# Mutating a nanobody against a bacterial Aha1-like domain

The target is a bacterial Activator of Hsp90 ATPase homologue 1/2-like C-terminal domain-containing protein.

Target sequence: MSANIYQEVIIHSSPNSVYETLLNEQQFSEVTGGAPTKIVPEEGGHFSLFGGMIEGRTIELVANERIVQAWRAANWEPGVYSIAKFDIQTKGDETLLVFTHSGFPEEQKPHLEAGWHENYWLPLQKHLSE

Starting nanobody, numbered sequentially: QVQLVESGGGLVQAGGSLRLSCAASGFISSINVMAWYRQAPGKEREWVAAISSIGGSTRYADSVKGRFTISRDNAKNTVYLQMNSLKPEDTAVYYCNVLEMVGPFRFERYWGQGTQVTVSA

Co-folded model of the target and the binder:
């Protein structure tokens, strides 16, 4: 039994910029304030974000439209992964990011819900507004 | 409470070297990132280098690659910045920073007070 997180975020930048920033290790590292970042930007590629605090593998890529990841926090039990899905949609001159997250440890939902805003959306919006 | 104390700053001639240290007191989770930032007069604070507690993974700003080396001593909860081939443009207040995971996908960020580095021509 798994809980779901659903979030919609407006980003004042193009879908291409949002897609590339999420998959480019240099740009994502800047979003995190310089944390060591590794991203193999292909399906099956490993990623390690926030200095290894977040890790996983990319499941599906559709250029400028969708990213799906097997995603986990490093302090989860070994072998426990969740599914993070970034649906990147055009909205005028901006991006509507439709985000869903499922399969995570159910008790962690409130922290994960806040964490996506604090660690991803707000820093991403700041990075792309420059 | 995590407290960060920087040391090792000072005045040095261009081409010289300095080694900065930052000791963290208090409890820090085993998964963290220690980093150095700097702020020159009239400029925004900028990231310089970072090192993860996991595997010693490092990252450097382009402006310091090849000249600066970040390292850490996990037993002492201390991060170091070896700065070689210093240039006048490296003049800044250098700040220690720790990013730690304090809960599920919840990070805390701590800052030191800064140490002045001045590089004379």
């Amino acid at each position: 039994m798994s809980a779901n997180i659903y979030q919609e975020v407006i980003i004042h930048s193009s879908p291409n910029s949002v897609y590339e920033t999420l998959l480019n290790e240099q740009q994502f590292s800047e979003v995190t304030g310089g944390a060591p970042t590794k991203i193999v930007p292909e399906e099956g590629g490993h990623f390690s974000l926030f200095g290894g605090m977040i890790e996983g593998r990319t499941i599906e890529l559709v250029a400028n439209e969708r990213i799906v990841q097997a995603w986990r926090a490093a302090n989860w039990e070994p072998g426990v992964y969740s599914i993070a899905k970034f649906d990147i949609q055009t909205k005028g001159d901006e991006t509507l990011l439709v985000f869903t997250h499922s399969g995570f440890p159910e008790e962690q939902k409130p922290h994960l819900e806040a964490g996506w805003h604090e660690n991803y959306w707000l820093p991403l919006q700041k990075h792309l507004s420059e | 409470q995590v407290q960060l104390v920087e040391s090792g700053g000072g005045l040095v001639q261009a081409g010289g070297s300095l080694r900065l240290s930052c000791a963290a007191s208090g409890f820090i989770s085993s998964i963290n990132v220690m980093a150095w930032y700097r702020q020159a007069p009239g400029k925004e604070r900028e990231w310089v280098a970072a090192i993860s507690s996991i595997g010693g993974s490092t990252r450097y700003a382009d402006s310091v690659k090849g000249r600066f080396t970040i390292s850490r001593d996990n037993a002492k909860n201390t991060v170091y910045l070896q700065m070689n081939s210093l240039k006048p443009e490296d003049t800044a207040v250098y700040y220690c920073n720790v990013l730690e995971m304090v809960g599920p996908f919840r990070f805390e960020r701590y800052w030191g007070q800064g140490t002045q580095v001045t590089v004379s021509a």

All structures and binding outcomes here are computed rather than measured.

## Trial 1: R109Y

The predicted effect of R109Y on binding is strongly negative. In the starting design, which serves as the reference until bettered, CDR3 Arg109 hydrogen-bonds to the backbone of target Thr32. Tyrosine may lack the flexible reach for this bond, although the mutant cannot be placed reliably on the target.

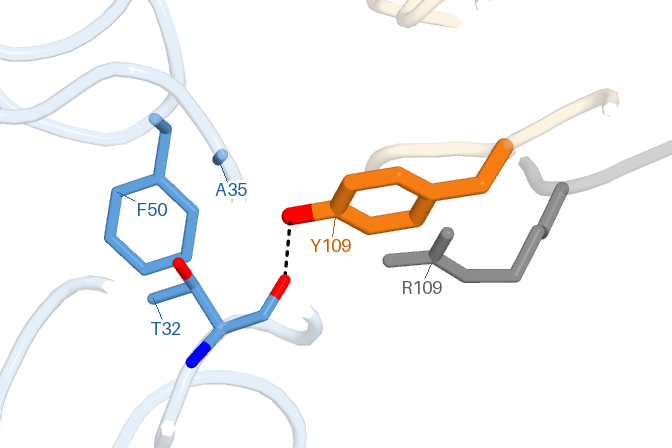
R109Y, with the old side chain in gray, the new one in orange, and target Thr32, Ala35 and Phe50 in blue. Only one of the repeated predictions is pictured each time, with dashes for its possible hydrogen bonds; a bond that most other predictions lack is treated as absent in the text.

## Trial 2: V33L and F107V

When introduced together, V33L and F107V are predicted to impair binding severely. CDR1 Val33 rests on target Pro36, while CDR3 Phe107 covers target Phe50, Met53 and Asn119. Losing the ring could leave a hydrophobic gap, but no dependable complex emerges, and either mutation could be responsible.

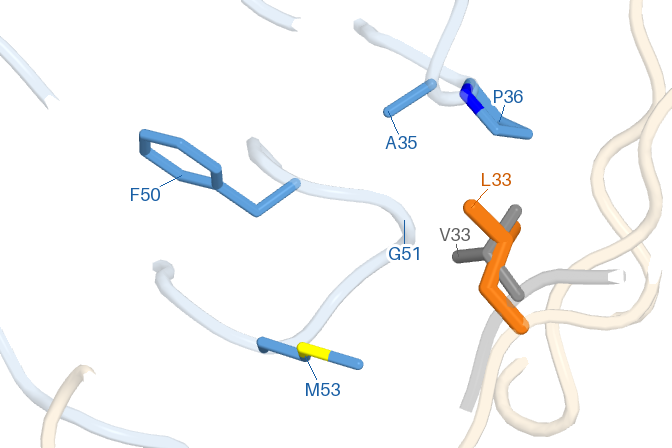
V33L beside target Pro36, Phe50, Gly51 and Met53.

## Trial 3: I31F and S57E

I31F with S57E is expected to favor complex formation, and both enter the reference. In CDR1, Phe31 keeps the isoleucine's contacts with target Met53 and Ala74 and also reaches Asn75. In CDR2, where serine only grazes target Pro36, Glu57 forms a salt bridge with target Lys38. Broader packing, charge pairing or both may outweigh the lost hydrogen bond from binder Ser52 to target Gly51.

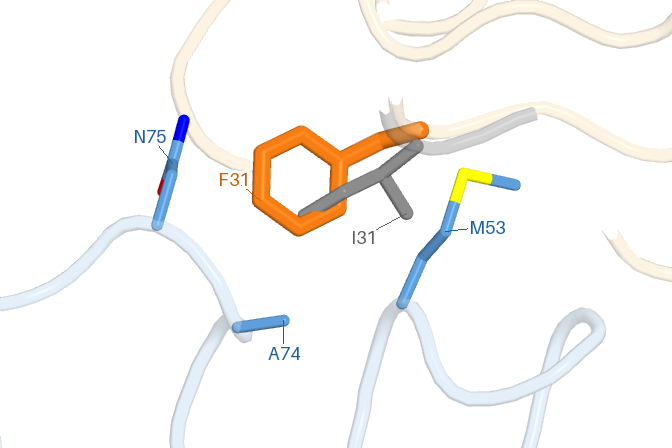
I31F with target Met53, Ala74 and Asn75.

## Trial 4: F107S

The computed effect of F107S on binding is strongly negative. A small hydroxyl group replaces the ring lying against target Phe50, Met53 and Asn119, and the binder's placement becomes uncertain. This single mutation suggests that the patch needs a large hydrophobic partner, which could also explain trial 2.

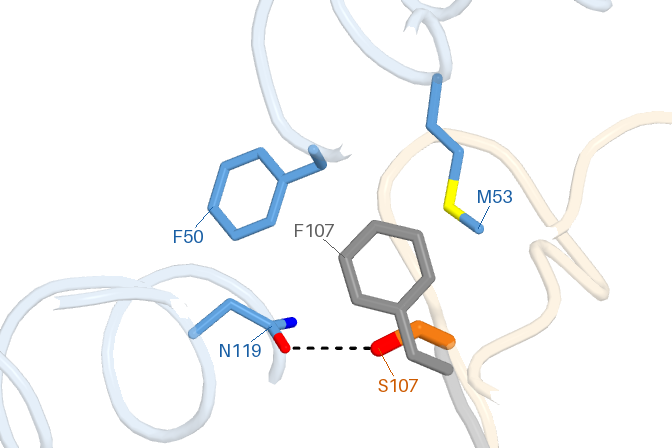
F107S facing target Phe50, Met53 and Asn119.

## Trial 5: A50Y

In this binder, A50Y impairs predicted binding. Both side chains at this CDR2 position touch target Pro36. With tyrosine, however, binder Trp47 leaves target Gly34, and binder Arg59 loses its hold on target Gln26 and Ser29. The extra bulk seems to displace neighbors from useful contacts.

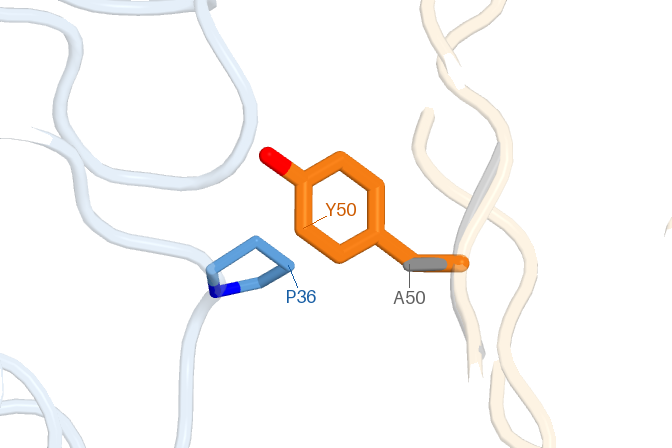
A50Y at target Pro36, with the old binder laid onto the new pose.

## Trial 6: F105V

F105V likely leaves modelled complex formation about unchanged, and the reference keeps phenylalanine. CDR3 Phe105 nestles among target Ile54, Trp71, Leu112, Gly115, Trp116, Asn119 and Tyr120, its backbone bonded to Asn119. Valine instead meets target Ala73, Trp76 and Leu112, while the backbone of binder Gly103 bonds to target Asn75. The loop apparently compensates, so a residue rich in contacts need not be irreplaceable.

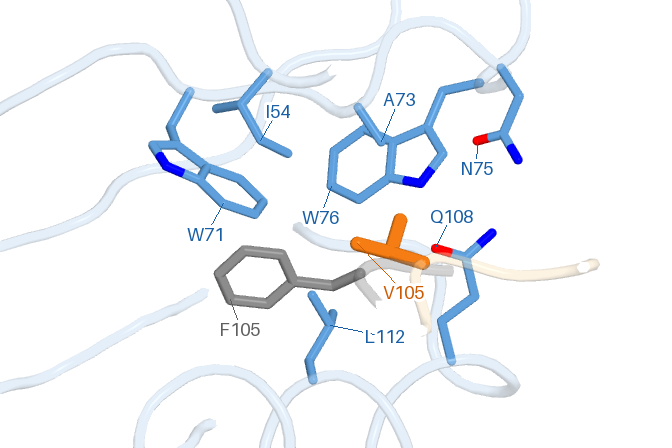
F105V among target Ile54, Trp71, Ala73, Trp76 and Leu112.

## Trial 7: N32F and G103A

The predicted effect of N32F with G103A is positive, and both are carried forward. CDR1 residue 32 only brushes target Met53, before and after. In CDR3, Gly103 scarcely meets target Asn75, whereas Ala103 leans on target His111, and neighboring Pro104 trades that histidine for target Asn75 and Trp76. Alanine may steady the loop, but its contribution is not isolated.

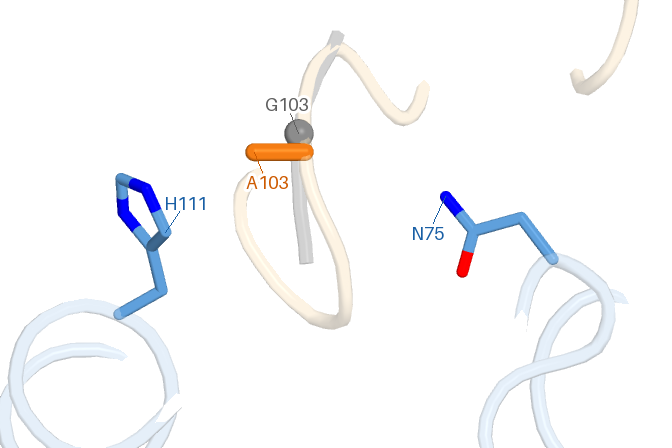
G103A with target Asn75 and His111.

## Trial 8: S52L

Introducing S52L improves predicted binding and gives a new reference. CDR2 Ser52 touches target Gly51 and hydrogen-bonds to its backbone, whereas leucine lies against target Gly52 and Met53. The binder shifts: its Val33 moves from target Pro36 to Gly51 and Met53, and its Tyr37 switches its hydrogen bond from the backbone of target Gly33 to that of Gly34. Better nonpolar enclosure of the methionine plausibly repays the lost serine bond.

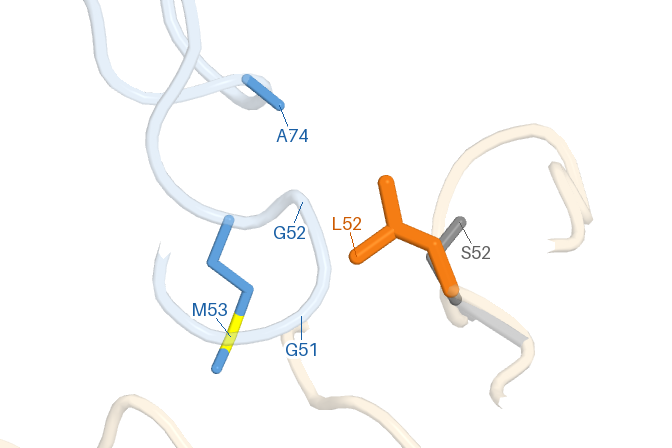
S52L near target Gly51, Gly52 and Met53, with the old binder laid onto the new pose.

## Trial 9: F31Y and F32N

F31Y with F32N is expected to disfavor complex formation. Binder Tyr31 retains target Asn75 but gives up Met53 and Ala74, while the restored binder Asn32 remains marginal to the interface. The added hydroxyl may pull the ring off a nonpolar surface, though the reversion could also matter.

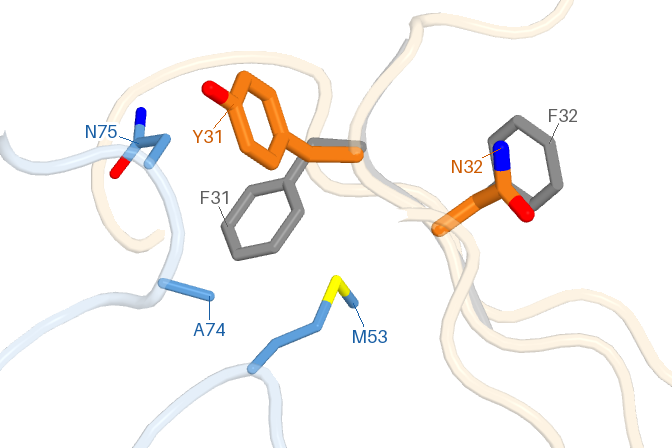
F31Y and F32N beside target Met53, Ala74 and Asn75.

## Trial 10: A103W and F105W

The modelled effect of A103W with F105W is strongly negative. Binder Trp103 presses on target His111, which alanine now only skims, and binder Trp105 keeps most of the phenylalanine's contacts. Elsewhere, binder Trp47, Leu52 and Ile54 part from target Lys38, Met53 and Asn75, respectively. Accommodating the larger rings may unseat the rest of the interface.

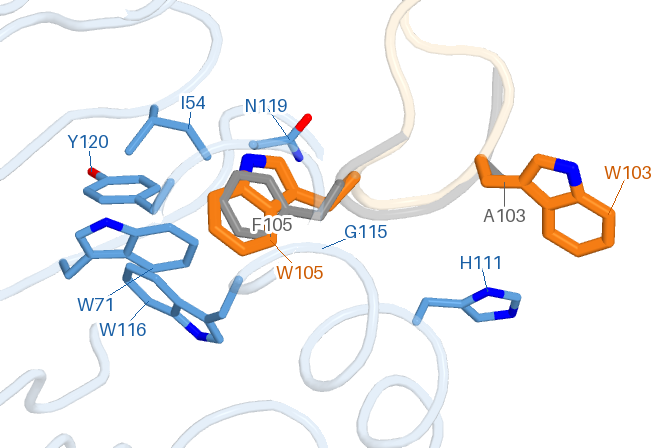
A103W and F105W against target Trp71, His111, Trp116 and Tyr120.

## Trial 11: R109T

Placed in this binder, R109T sharply impairs predicted binding. Binder Arg109 now hydrogen-bonds to the backbone of both target Thr32 and Gly33, whereas threonine finds no lasting contact. Binder Leu52 and Leu99 also lose target Met53. Together with R109Y, this suggests that arginine's length and hydrogen-bond donors anchor this part of the site.

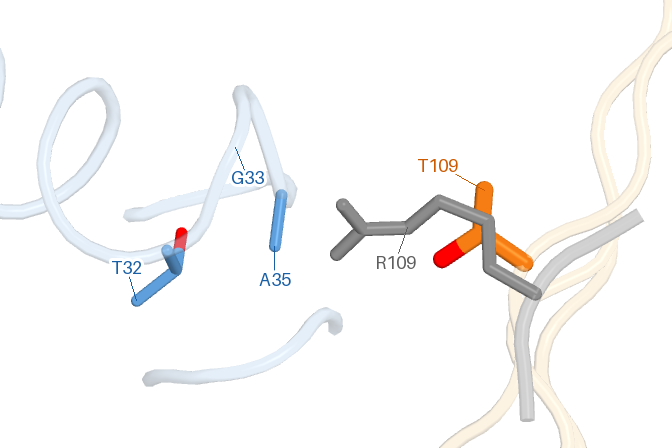
R109T near target Thr32, Gly33 and Ala35.

## Trial 12: I54L and P104S

I54L with P104S is predicted to disfavor complex formation strongly. Binder Ile54 sits against target Asn75, but leucine merely grazes target Ala74. Binder Pro104 contacts target Gln108 and His111; serine loses His111 but hydrogen-bonds to Asn75, Trp76 and Gln108. These bonds may not repay the cost of shedding water, a looser loop or poorer CDR2 packing.

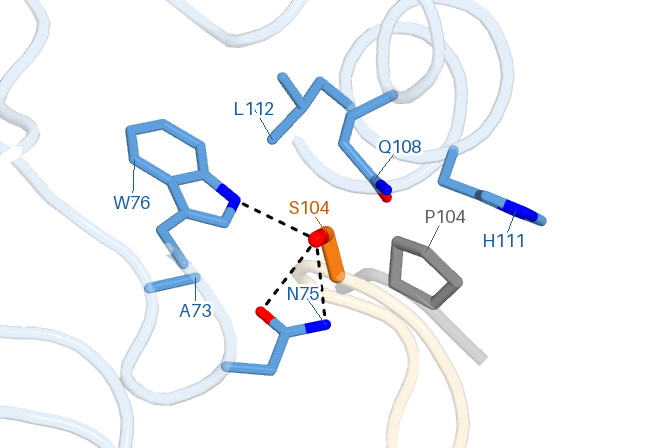
P104S among target Asn75, Trp76, Gln108 and His111.

## Trial 13: V33Y and R59S

The computed effect of V33Y with R59S is strongly negative. Binder Tyr33 adds target Pro36 and Phe50 to the valine's contacts. However, serine loses the hydrogen bond from CDR2 Arg59 to target Ser48 and its packing against Gly51, and binder Arg109 releases target Gly33. The disrupted arginine contacts may outweigh the added packing.

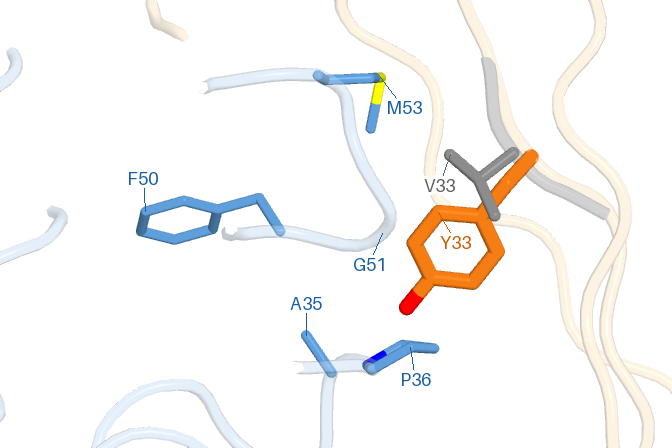
V33Y against target Pro36, Phe50, Gly51 and Met53.

## Trial 14: L99F and F105H

Introduced together in CDR3, L99F and F105H greatly impair predicted binding. Phe99 adds target Ala35 to the leucine's contacts with Phe50 and Met53. Binder His105 loses target Ile54 but bonds to the backbone of Gly115 and Trp116, while binder Val33 slips off target Met53. Burying a polar ring, or crowding at binder position 99, could account for the loss.

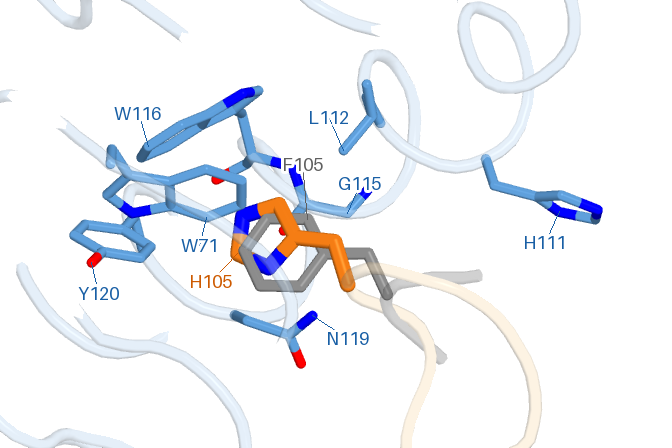
F105H among target Trp71, Gly115, Trp116, Asn119 and Tyr120.

## Trial 15: F31L

F31L likely leaves predicted complex formation essentially unaffected, and Phe31 stays. Leucine gives up target Ala74 but keeps Met53 and Asn75. Hydrophobic contact with the methionine, which tyrosine loses in trial 9, may matter more than aromaticity.

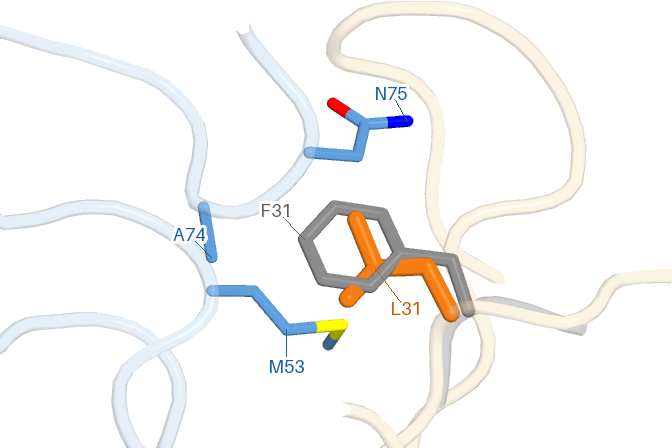
F31L with target Met53, Ala74 and Asn75.

## The final design: I31F, N32F, S52L, S57E and G103A

The best design is the reference from trial 8, with a confidently modelled interface and far better predicted binding than the start.

Final sequence: QVQLVESGGGLVQAGGSLRLSCAASGFISSFFVMAWYRQAPGKEREWVAAILSIGGETRYADSVKGRFTISRDNAKNTVYLQMNSLKPEDTAVYYCNVLEMVAPFRFERYWGQGTQVTVSA

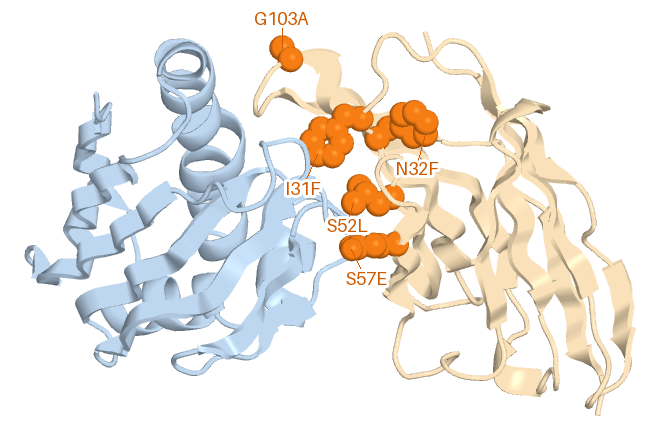
The final complex, with the target pale blue, the binder pale orange and the mutated side chains as orange spheres.

## What this target wants

The predictions favor hydrophobic cover over target Phe50 and Met53, supplied by binder Phe31, Val33, Leu52, Leu99, Met101 and Phe107. Single mutations support leucine over serine at 52 and phenylalanine over serine at 107, while 31 accepts phenylalanine or leucine. Binder Phe105 fills the pocket around target Trp71 and Trp116, although nonpolar valine serves about as well.

Among polar contacts, the predictions most clearly favor binder Arg109 against the backbone of target Thr32 and Gly33. Binder Glu57 is less certain: it ends up near the like charge of target Glu55, with binder Asp62 pairing with target Lys38 instead.

They argue against replacing binder Arg109, shrinking Phe107 or putting a bulky ring at position 50. Paired mutations also counsel caution with larger side chains at 33, 99 and 103 and polar ones at 104 and 105, where new local contacts come with losses elsewhere.